Sequence changes in a minibinder for a Synechococcus response regulator

The target is the signal receiver domain of a two-component system response regulator from an unclassified Synechococcus.

Target sequence: MSSALVAIVDDDPRIQELLGAELTDLDQPHCSYCSADALLTDINNSQPALIFLDVLMPGMGGMECLQHLRQQGFGGAVVMFSALNDAELQEQAKAAGANGWMLKAALFDNVEAVLNRYLPPA

Starting binder: DRVILSDEEVKEIVDEVEKLAEEVLKEVLKIYPDPKDPYSKEMIKKNIRHFFNKTKWFYVVDGKVDDKLIDELSKLLDEFVERIDKMN

Computed backbone of the complex, before any changes:
Amino acid sequence: MSSALVAIVDDDPRIQELLGAELTDLDQPHCSYCSADALLTDINNSQPALIFLDVLMPGMGGMECLQHLRQQGFGGAVVMFSALNDAELQEQAKAAGANGWMLKAALFDNVEAVLNRYLPPA
Amino acid sequence: DRVILSDEEVKEIVDEVEKLAEEVLKEVLKIYPDPKDPYSKEMIKKNIRHFFNKTKWFYVVDGKVDDKLIDELSKLLDEFVERIDKMN
């Protein structure tokens, strides 16, 4: 378990709740944002070490959010997640500075592995 | 757009999930056979909660199912957790 903060950014509160519950079961501190704007407004306060960032959201989507994060110098890990496996979008995310990409269907069973890969050691 | 399930469709899914959850409980009790032991009780609950959360995740991925099914599955989980807490 890492003491670092993990942020979940997804407009579906059920995704926030379920992914949050999995993080809680792993004793991982976390917080949730219902939009890219909410994250960007709070990012300097929360300073998460890892962000799970949904690609498709109303308003500012995850790709635009990622660009804003990197433009303002956010250095934490960003793992994009999406319902769709889109190789071109995945390459665009990598080029924009994402550290990883996950299908939503695969994420639930792989949360601990993602934490181990991207979070600093405890 | 979320799919709106009829009350009958929700009940059918919840009934099926309940049967599967009972089977999971039976299997977990083979691994942790003393449910009054606090460690065993916590491990049984953790396995049951994980089954329900994975089931809910299955329905919420891609954002298509409405909240009624998810709420009913959450209520069913609460019933299982309460049963496990009361096991002697």
């Amino acid at each position: 378990m890492s003491s670092a903060l993990v942020a979940i950014v997804d407009d579906d509160p059920r995704i926030q709740e379920l992914l949050g519950a999995e993080l809680t079961d792993l004793d991982q501190p976390h917080c949730s944002y219902c939009s890219a704007d909410a994250l960007l407004t709070d990012i300097n306060n929360s300073q998460p070490a890892l962000i799970f960032l949904d690609v498709l959201m109303p308003g500012m989507g995850g790709m635009e959010c990622l660009q804003h994060l990197r433009q303002q110098g956010f250095g934490g890990a960003v793992v994009m997640f999406s319902a769709l496996n889109d190789a071109e979008l995945q390459e665009q995310a990598k080029a924009a500075g994402a550290n990883g990409w996950m299908l939503k269907a695969a994420l639930f069973d792989n949360v601990e592995a993602v934490l181990n890969r991207y979070l600093p050691p405890a | 757009d979320r799919v709106i399930l009829s009350d009958e469709e929700v009940k059918e899914i919840v009934d099926e999930v309940e049967k599967l959850a009972e089977e999971v409980l039976k299997e977990v009790l083979k691994i942790y056979p003393d449910p009054k032991d606090p460690y065993s009780k916590e491990m049984i609950k953790k396995n049951i909660r994980h089954f329900f959360n994975k089931t809910k995740w299955f329905y919420v991925v891609d954002g298509k199912v409405d909240d009624k099914l998810i709420d009913e599955l959450s209520k069913l989980l609460d019933e299982f957790v309460e049963r496990i807490d009361k096991m002697n």

All structures here are computed, and each mutation's effect is inferred from the predicted interface rather than measured.

The first trial makes Trp57→Phe and Val65→Ile in the binder, and predicted affinity falls. Trp57, on helix 2, lies against the target's Ile15, Leu18, Leu19, Lys104, Leu107 and Phe108 and hydrogen-bonds to the Lys104 backbone. Loop residue Val65 binds the target's Arg14 through its backbone, as isoleucine also could. The variant cannot be placed reliably, so I can only suspect the smaller ring, which lacks the indole NH. The starting design remains the incumbent.

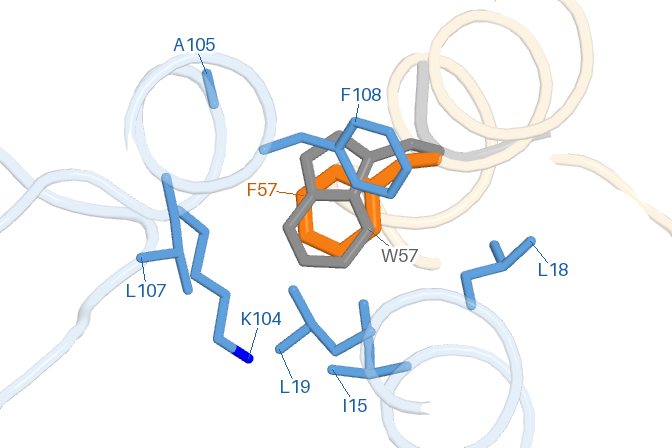
Trp57→Phe among the target's Ile15, Leu18, Lys104 and Phe108, with the old side chain gray, the new one orange and target residues blue. In every panel, a dashed line is a polar contact in that particular model; the text goes by what most predictions agree on, which may be fewer bonds.

Arg49→Val, Val60→Arg and Ile70→Ala together are expected to hurt badly, leaving no dependable pose. The binder's Arg49 and Ile70 only graze the target, whereas Val60 rests on its Arg14, Ile15 and Leu18. A long cation on a greasy patch beside another arginine is the likeliest culprit.

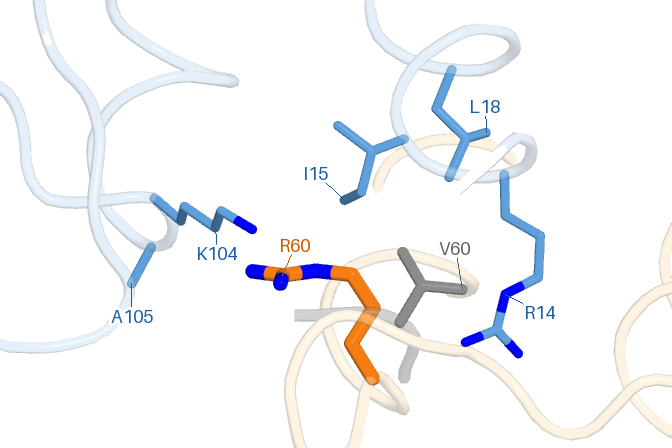
Val60→Arg overlaid on the incumbent's pose, near the target's Arg14, Ile15 and Leu18.

With Asn53→Met and Lys54→Leu, the design ranks far lower and its placement becomes uncertain. Both helix 2 residues originally touch the target's Phe108; Asn53 also meets its Leu18, and Lys54 forms a salt bridge with its Asp109. Added hydrophobicity apparently cannot replace the charge pair.

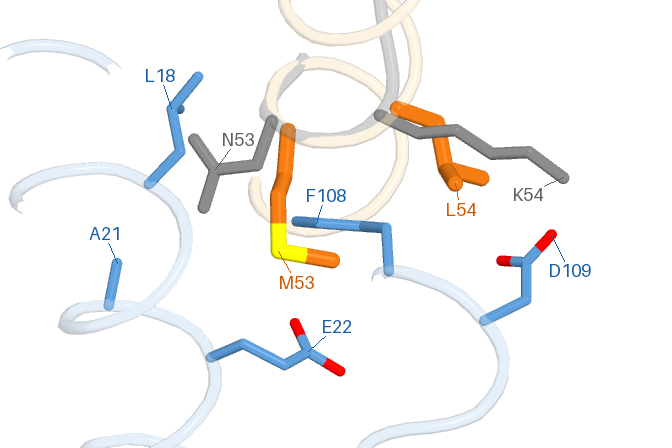
Asn53→Met and Lys54→Leu on the incumbent's pose, beside the target's Leu18, Phe108 and Asp109.

The pair Asn53→Ser and Lys54→Gln is predicted to bind much worse, again without a settled pose. Serine offers less surface to the target's Leu18 and Phe108, and neutral glutamine cannot form a salt bridge with Asp109. Either loss could matter.

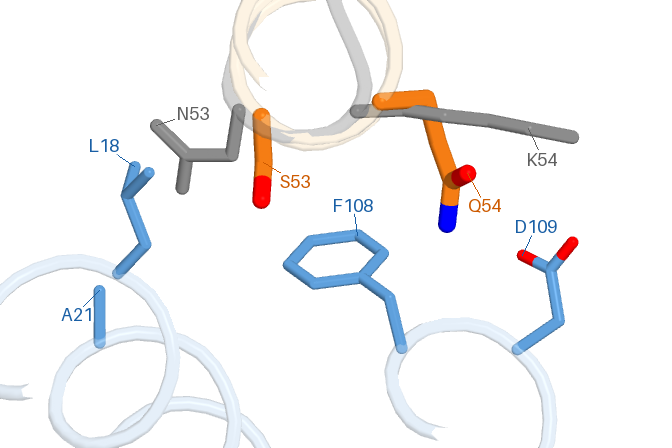
Asn53→Ser and Lys54→Gln laid onto the incumbent's pose, with the target's Leu18, Phe108 and Asp109.

Next come Asn53→Arg and Asp67→Asn, and predicted affinity rises. Arg53 keeps the contacts with the target's Leu18 and Phe108, adds Ala21, and forms salt bridges with Glu22 and Asp25. Arginine suits a spot where nonpolar surface borders acids, since its stem can pack while its tip pairs. On helix 3, Asn67 trades a salt bridge with the target's Arg14 for a hydrogen bond, and the binder's Trp57 loses touch with Leu19. Arg53 looks like the main contributor, though it is not tested alone. Both mutations enter the incumbent.

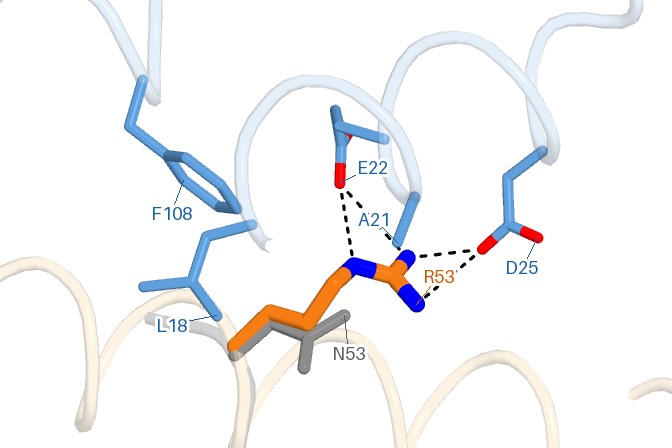
Asn53→Arg with the target's Leu18, Ala21, Glu22, Asp25 and Phe108.

Phe58→Tyr leaves the ranking essentially unchanged. Neither ring makes steady contact with the target from this helix 2 position. The binder's Trp57 regains the target's Leu19, to no evident benefit, and the incumbent stays.

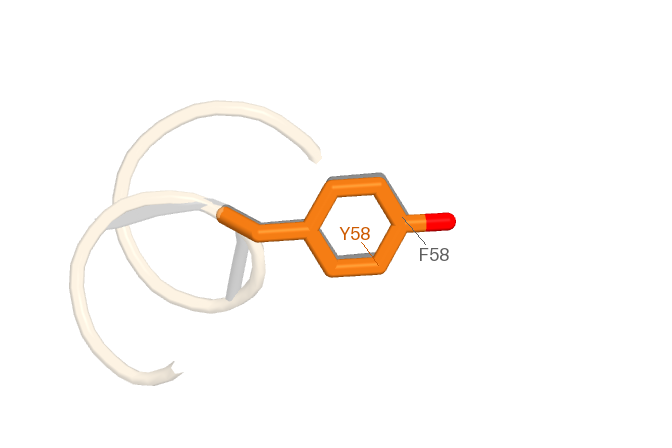
Phe58→Tyr, with no target residue close enough to draw.

Combining Lys54→Asn, Asp66→Glu and Ile70→Val sends predicted affinity sharply down, and no reliable pose emerges. The binder's Asp66 and Ile70 merely brush the target's Arg14, and their replacements are conservative. Suspicion falls on position 54, where short, neutral asparagine cannot supply the charge for the target's Asp109.

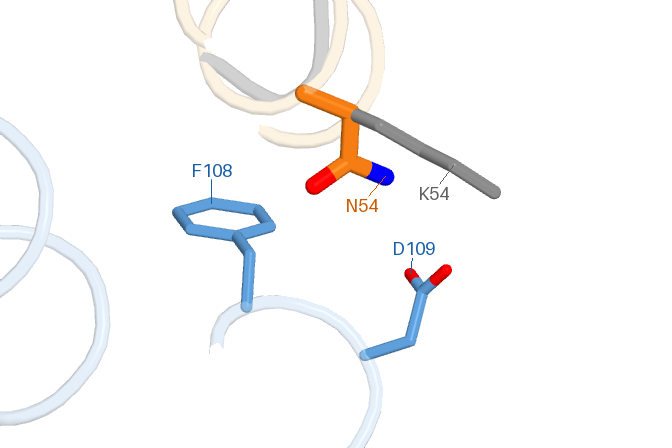
Lys54→Asn superimposed on the incumbent's pose, near the target's Phe108 and Asp109.

Lys54→Arg with Trp57→Arg is expected to hurt greatly, and the binder's position is left unresolved. Arg54 preserves the charge facing the target's Asp109, but Arg57 puts a cation where the indole covered Ile15, Leu18, Leu107 and Phe108. That probably dominates, so this says little about arginine at 54.

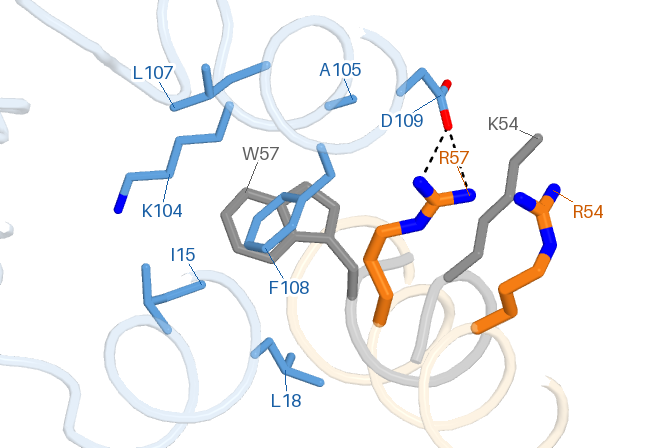
Lys54→Arg and Trp57→Arg by the target's Ile15, Leu18, Leu107, Phe108 and Asp109.

A variant carrying Val60→Pro and Asn67→Lys ranks far lower, with no trustworthy placement. Proline may distort helix 2 where valine meets the target's Arg14, Ile15 and Leu18. Lysine, meanwhile, replaces a hydrogen-bond partner of Arg14 with a like charge.

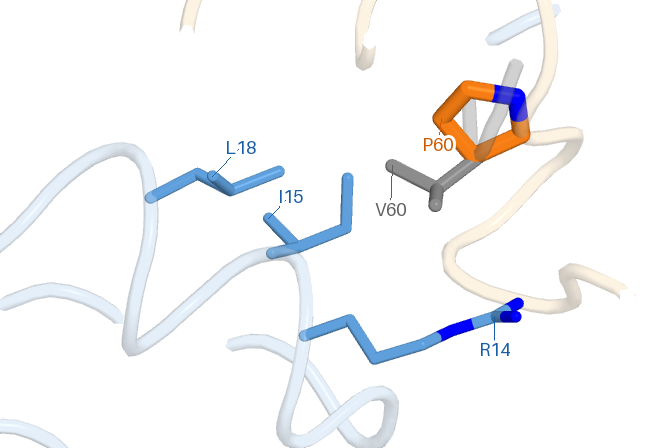
Val60→Pro on the incumbent's pose, against the target's Arg14, Ile15 and Leu18.

Predicted affinity falls steeply with Lys46→Tyr and Arg53→Gly, and the pose becomes indeterminate. The binder's Lys46 lies against the target's Asp25, and Arg53 pairs with both Asp25 and Glu22. Removing both cations presumably leaves that acidic patch poorly matched, while glycine also gives up packing and tends to destabilize helices.

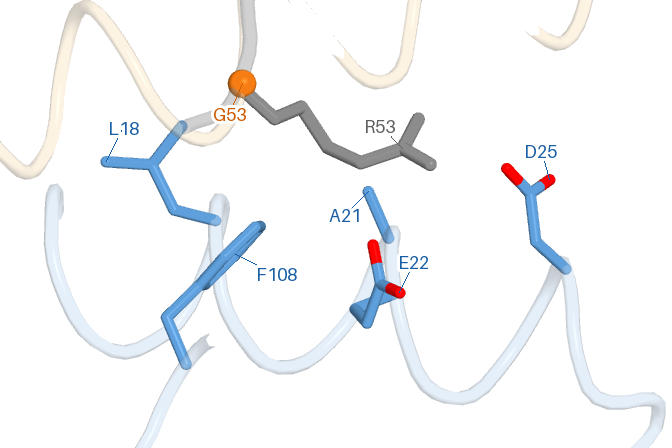
Arg53→Gly overlaid on the incumbent's pose, with the target's Leu18, Glu22, Asp25 and Phe108.

Arg53→Lys plus Lys54→Leu is predicted to bind far worse, yielding no convincing complex. Lysine keeps the charge at 53 but may bridge the target's Glu22 and Asp25 less well than a guanidinium group. Leucine again forfeits the salt bridge to the target's Asp109, so the two effects cannot be separated.

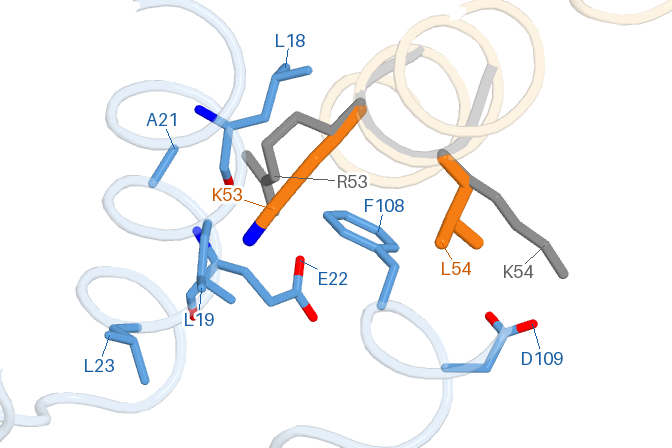
Arg53→Lys and Lys54→Leu placed on the incumbent's pose, near the target's Glu22, Phe108 and Asp109.

After Arg53→Glu and Lys54→Glu, the design ranks much lower and lacks a credible pose. The original cations pair with the target's Glu22, Asp25 and Asp109, so reversing their charges probably turns attraction into repulsion.

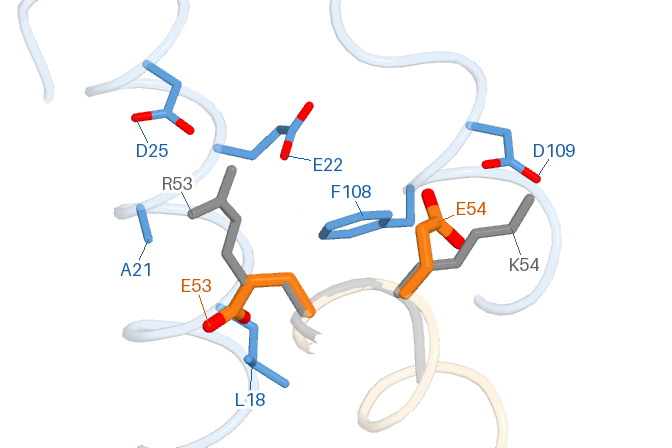
Arg53→Glu and Lys54→Glu on the incumbent's pose, with the target's Glu22, Asp25 and Asp109.

Lys56→Met is expected to help greatly. Both side chains pack from helix 2 onto the target's Leu18, but methionine does so without bringing a charge, which plausibly suits the leucine better. The binder's Arg49 also gains a salt bridge to the target's Asp25, and Arg53 a hydrogen bond to the Ala21 backbone, although the binder's Glu42 now sits near the like-charged Asp25. Here one mutation accounts for the gain, and Met56 joins the incumbent.

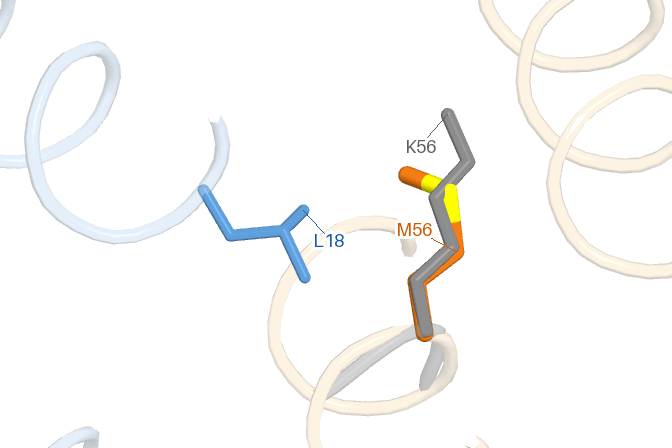
Lys56→Met beside the target's Leu18.

With Arg49→Met, Val61→Leu and Asn67→Gln, predicted affinity falls a long way. Met49 loses the salt bridge to the target's Asp25 and Gln67 the hydrogen bond to its Arg14, each keeping only a glancing contact. Leu61 packs on the target's Lys104 and Ala105 as valine did. The binder's Phe58 now reaches Ala105, but Arg53 loses its bond to the Ala21 backbone. The missing polar contacts seem the best explanation.

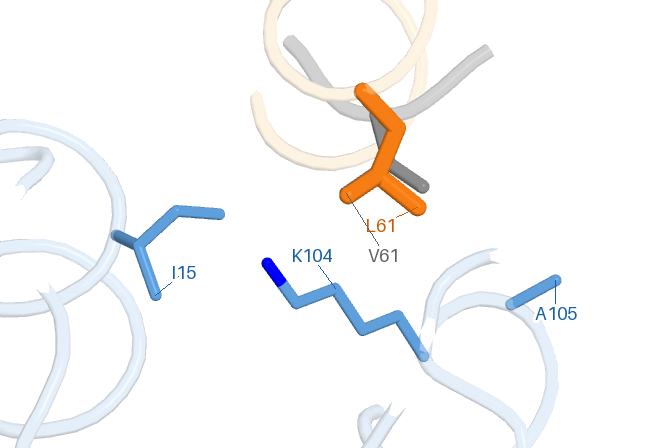
Val61→Leu near the target's Ile15, Lys104 and Ala105.

Lys46→Met, Arg49→Met and Arg53→Ile together rank far lower, with no dependable docking. In the incumbent these helix 2 cations converge on the target's Asp25, Lys46 through its backbone and the arginines through salt bridges. Nonpolar replacements would leave that acid without those partners.

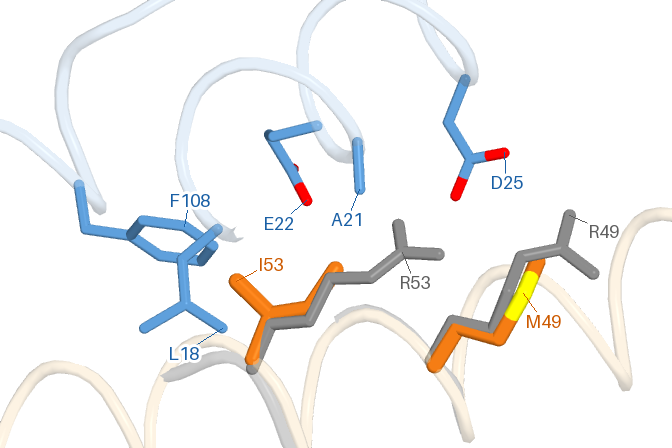
Arg49→Met and Arg53→Ile laid onto the incumbent's pose, by the target's Ala21, Glu22 and Asp25.

The combination Asp1→Ser, Val24→Glu and Asp62→Val is predicted to bind better. The binder's N-terminal residue and position 24, on helix 1, make no steady target contact before or after, and position 62, on helix 2, only skims the target's Ala105 either way. The contacts do not explain the gain. All three mutations pass into the incumbent.

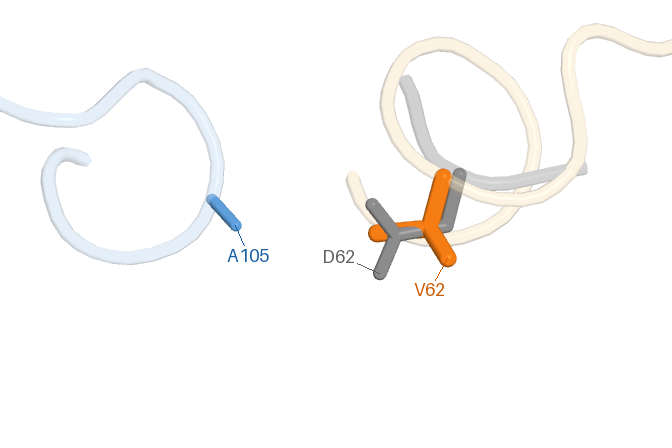
Asp62→Val next to the target's Ala105.

His50→Arg with Asn67→Gln is expected to hurt. Arg50 still packs on the target's Phe108 and turns a hydrogen bond with Glu22 into a salt bridge. However, the binder's Lys46 and Arg49 lose their bonds to the target's Asp25, and Gln67 touches Arg14 without hydrogen-bonding. The new charge pair seems not to cover those losses, and the incumbent stands.

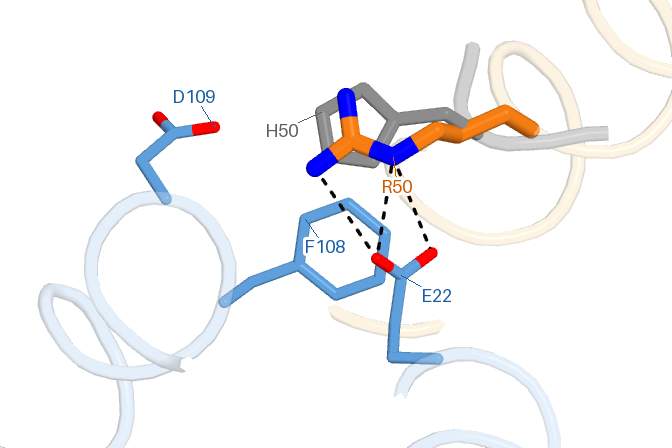
His50→Arg with the target's Glu22, Phe108 and Asp109.

The best design overall carries Asp1→Ser, Val24→Glu, Asn53→Arg, Lys56→Met, Asp62→Val and Asp67→Asn. It ranks far higher than the start, and its interface is predicted with confidence.

Final binder: SRVILSDEEVKEIVDEVEKLAEEELKEVLKIYPDPKDPYSKEMIKKNIRHFFRKTMWFYVVVGKVDNKLIDELSKLLDEFVERIDKMN

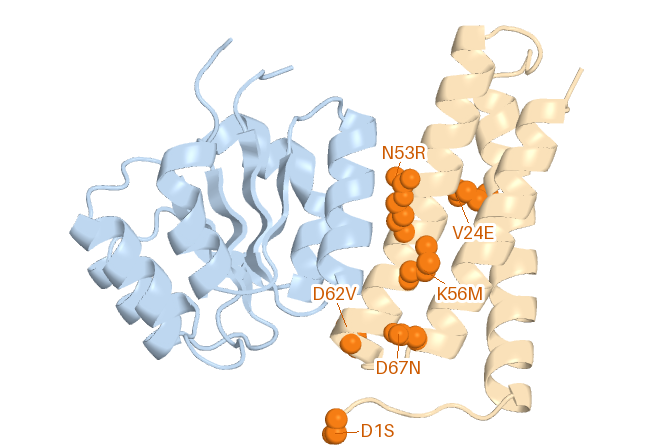
The final complex, with the target pale blue, the binder pale orange and side chains that differ from the start as orange spheres.

For this target, the predictions favor a helix with a nonpolar center and charge-matched edges. The binder's Trp57 covers the target's Ile15, Leu18, Leu19, Leu107 and Phe108 while bonding to the Lys104 backbone. Around it, they favor valines at 60 and 61 and methionine at 56, the one gain traced to a single mutation.

At the edges, they favor the binder's Lys46, Arg49, His50 and Arg53 facing the target's Glu22 and Asp25, and Lys54 facing its Asp109. The target's Arg14 is met by the binder's Val65 backbone and Asn67, and its Asp12 by the binder's Arg2.

The predictions argue against charge at 57 or 60, proline in the contact helix, glutamine or lysine at 67, and neutralizing or reversing the cations that face the target's acids. These warnings come from combined mutations, so each is less certain than the overall pattern.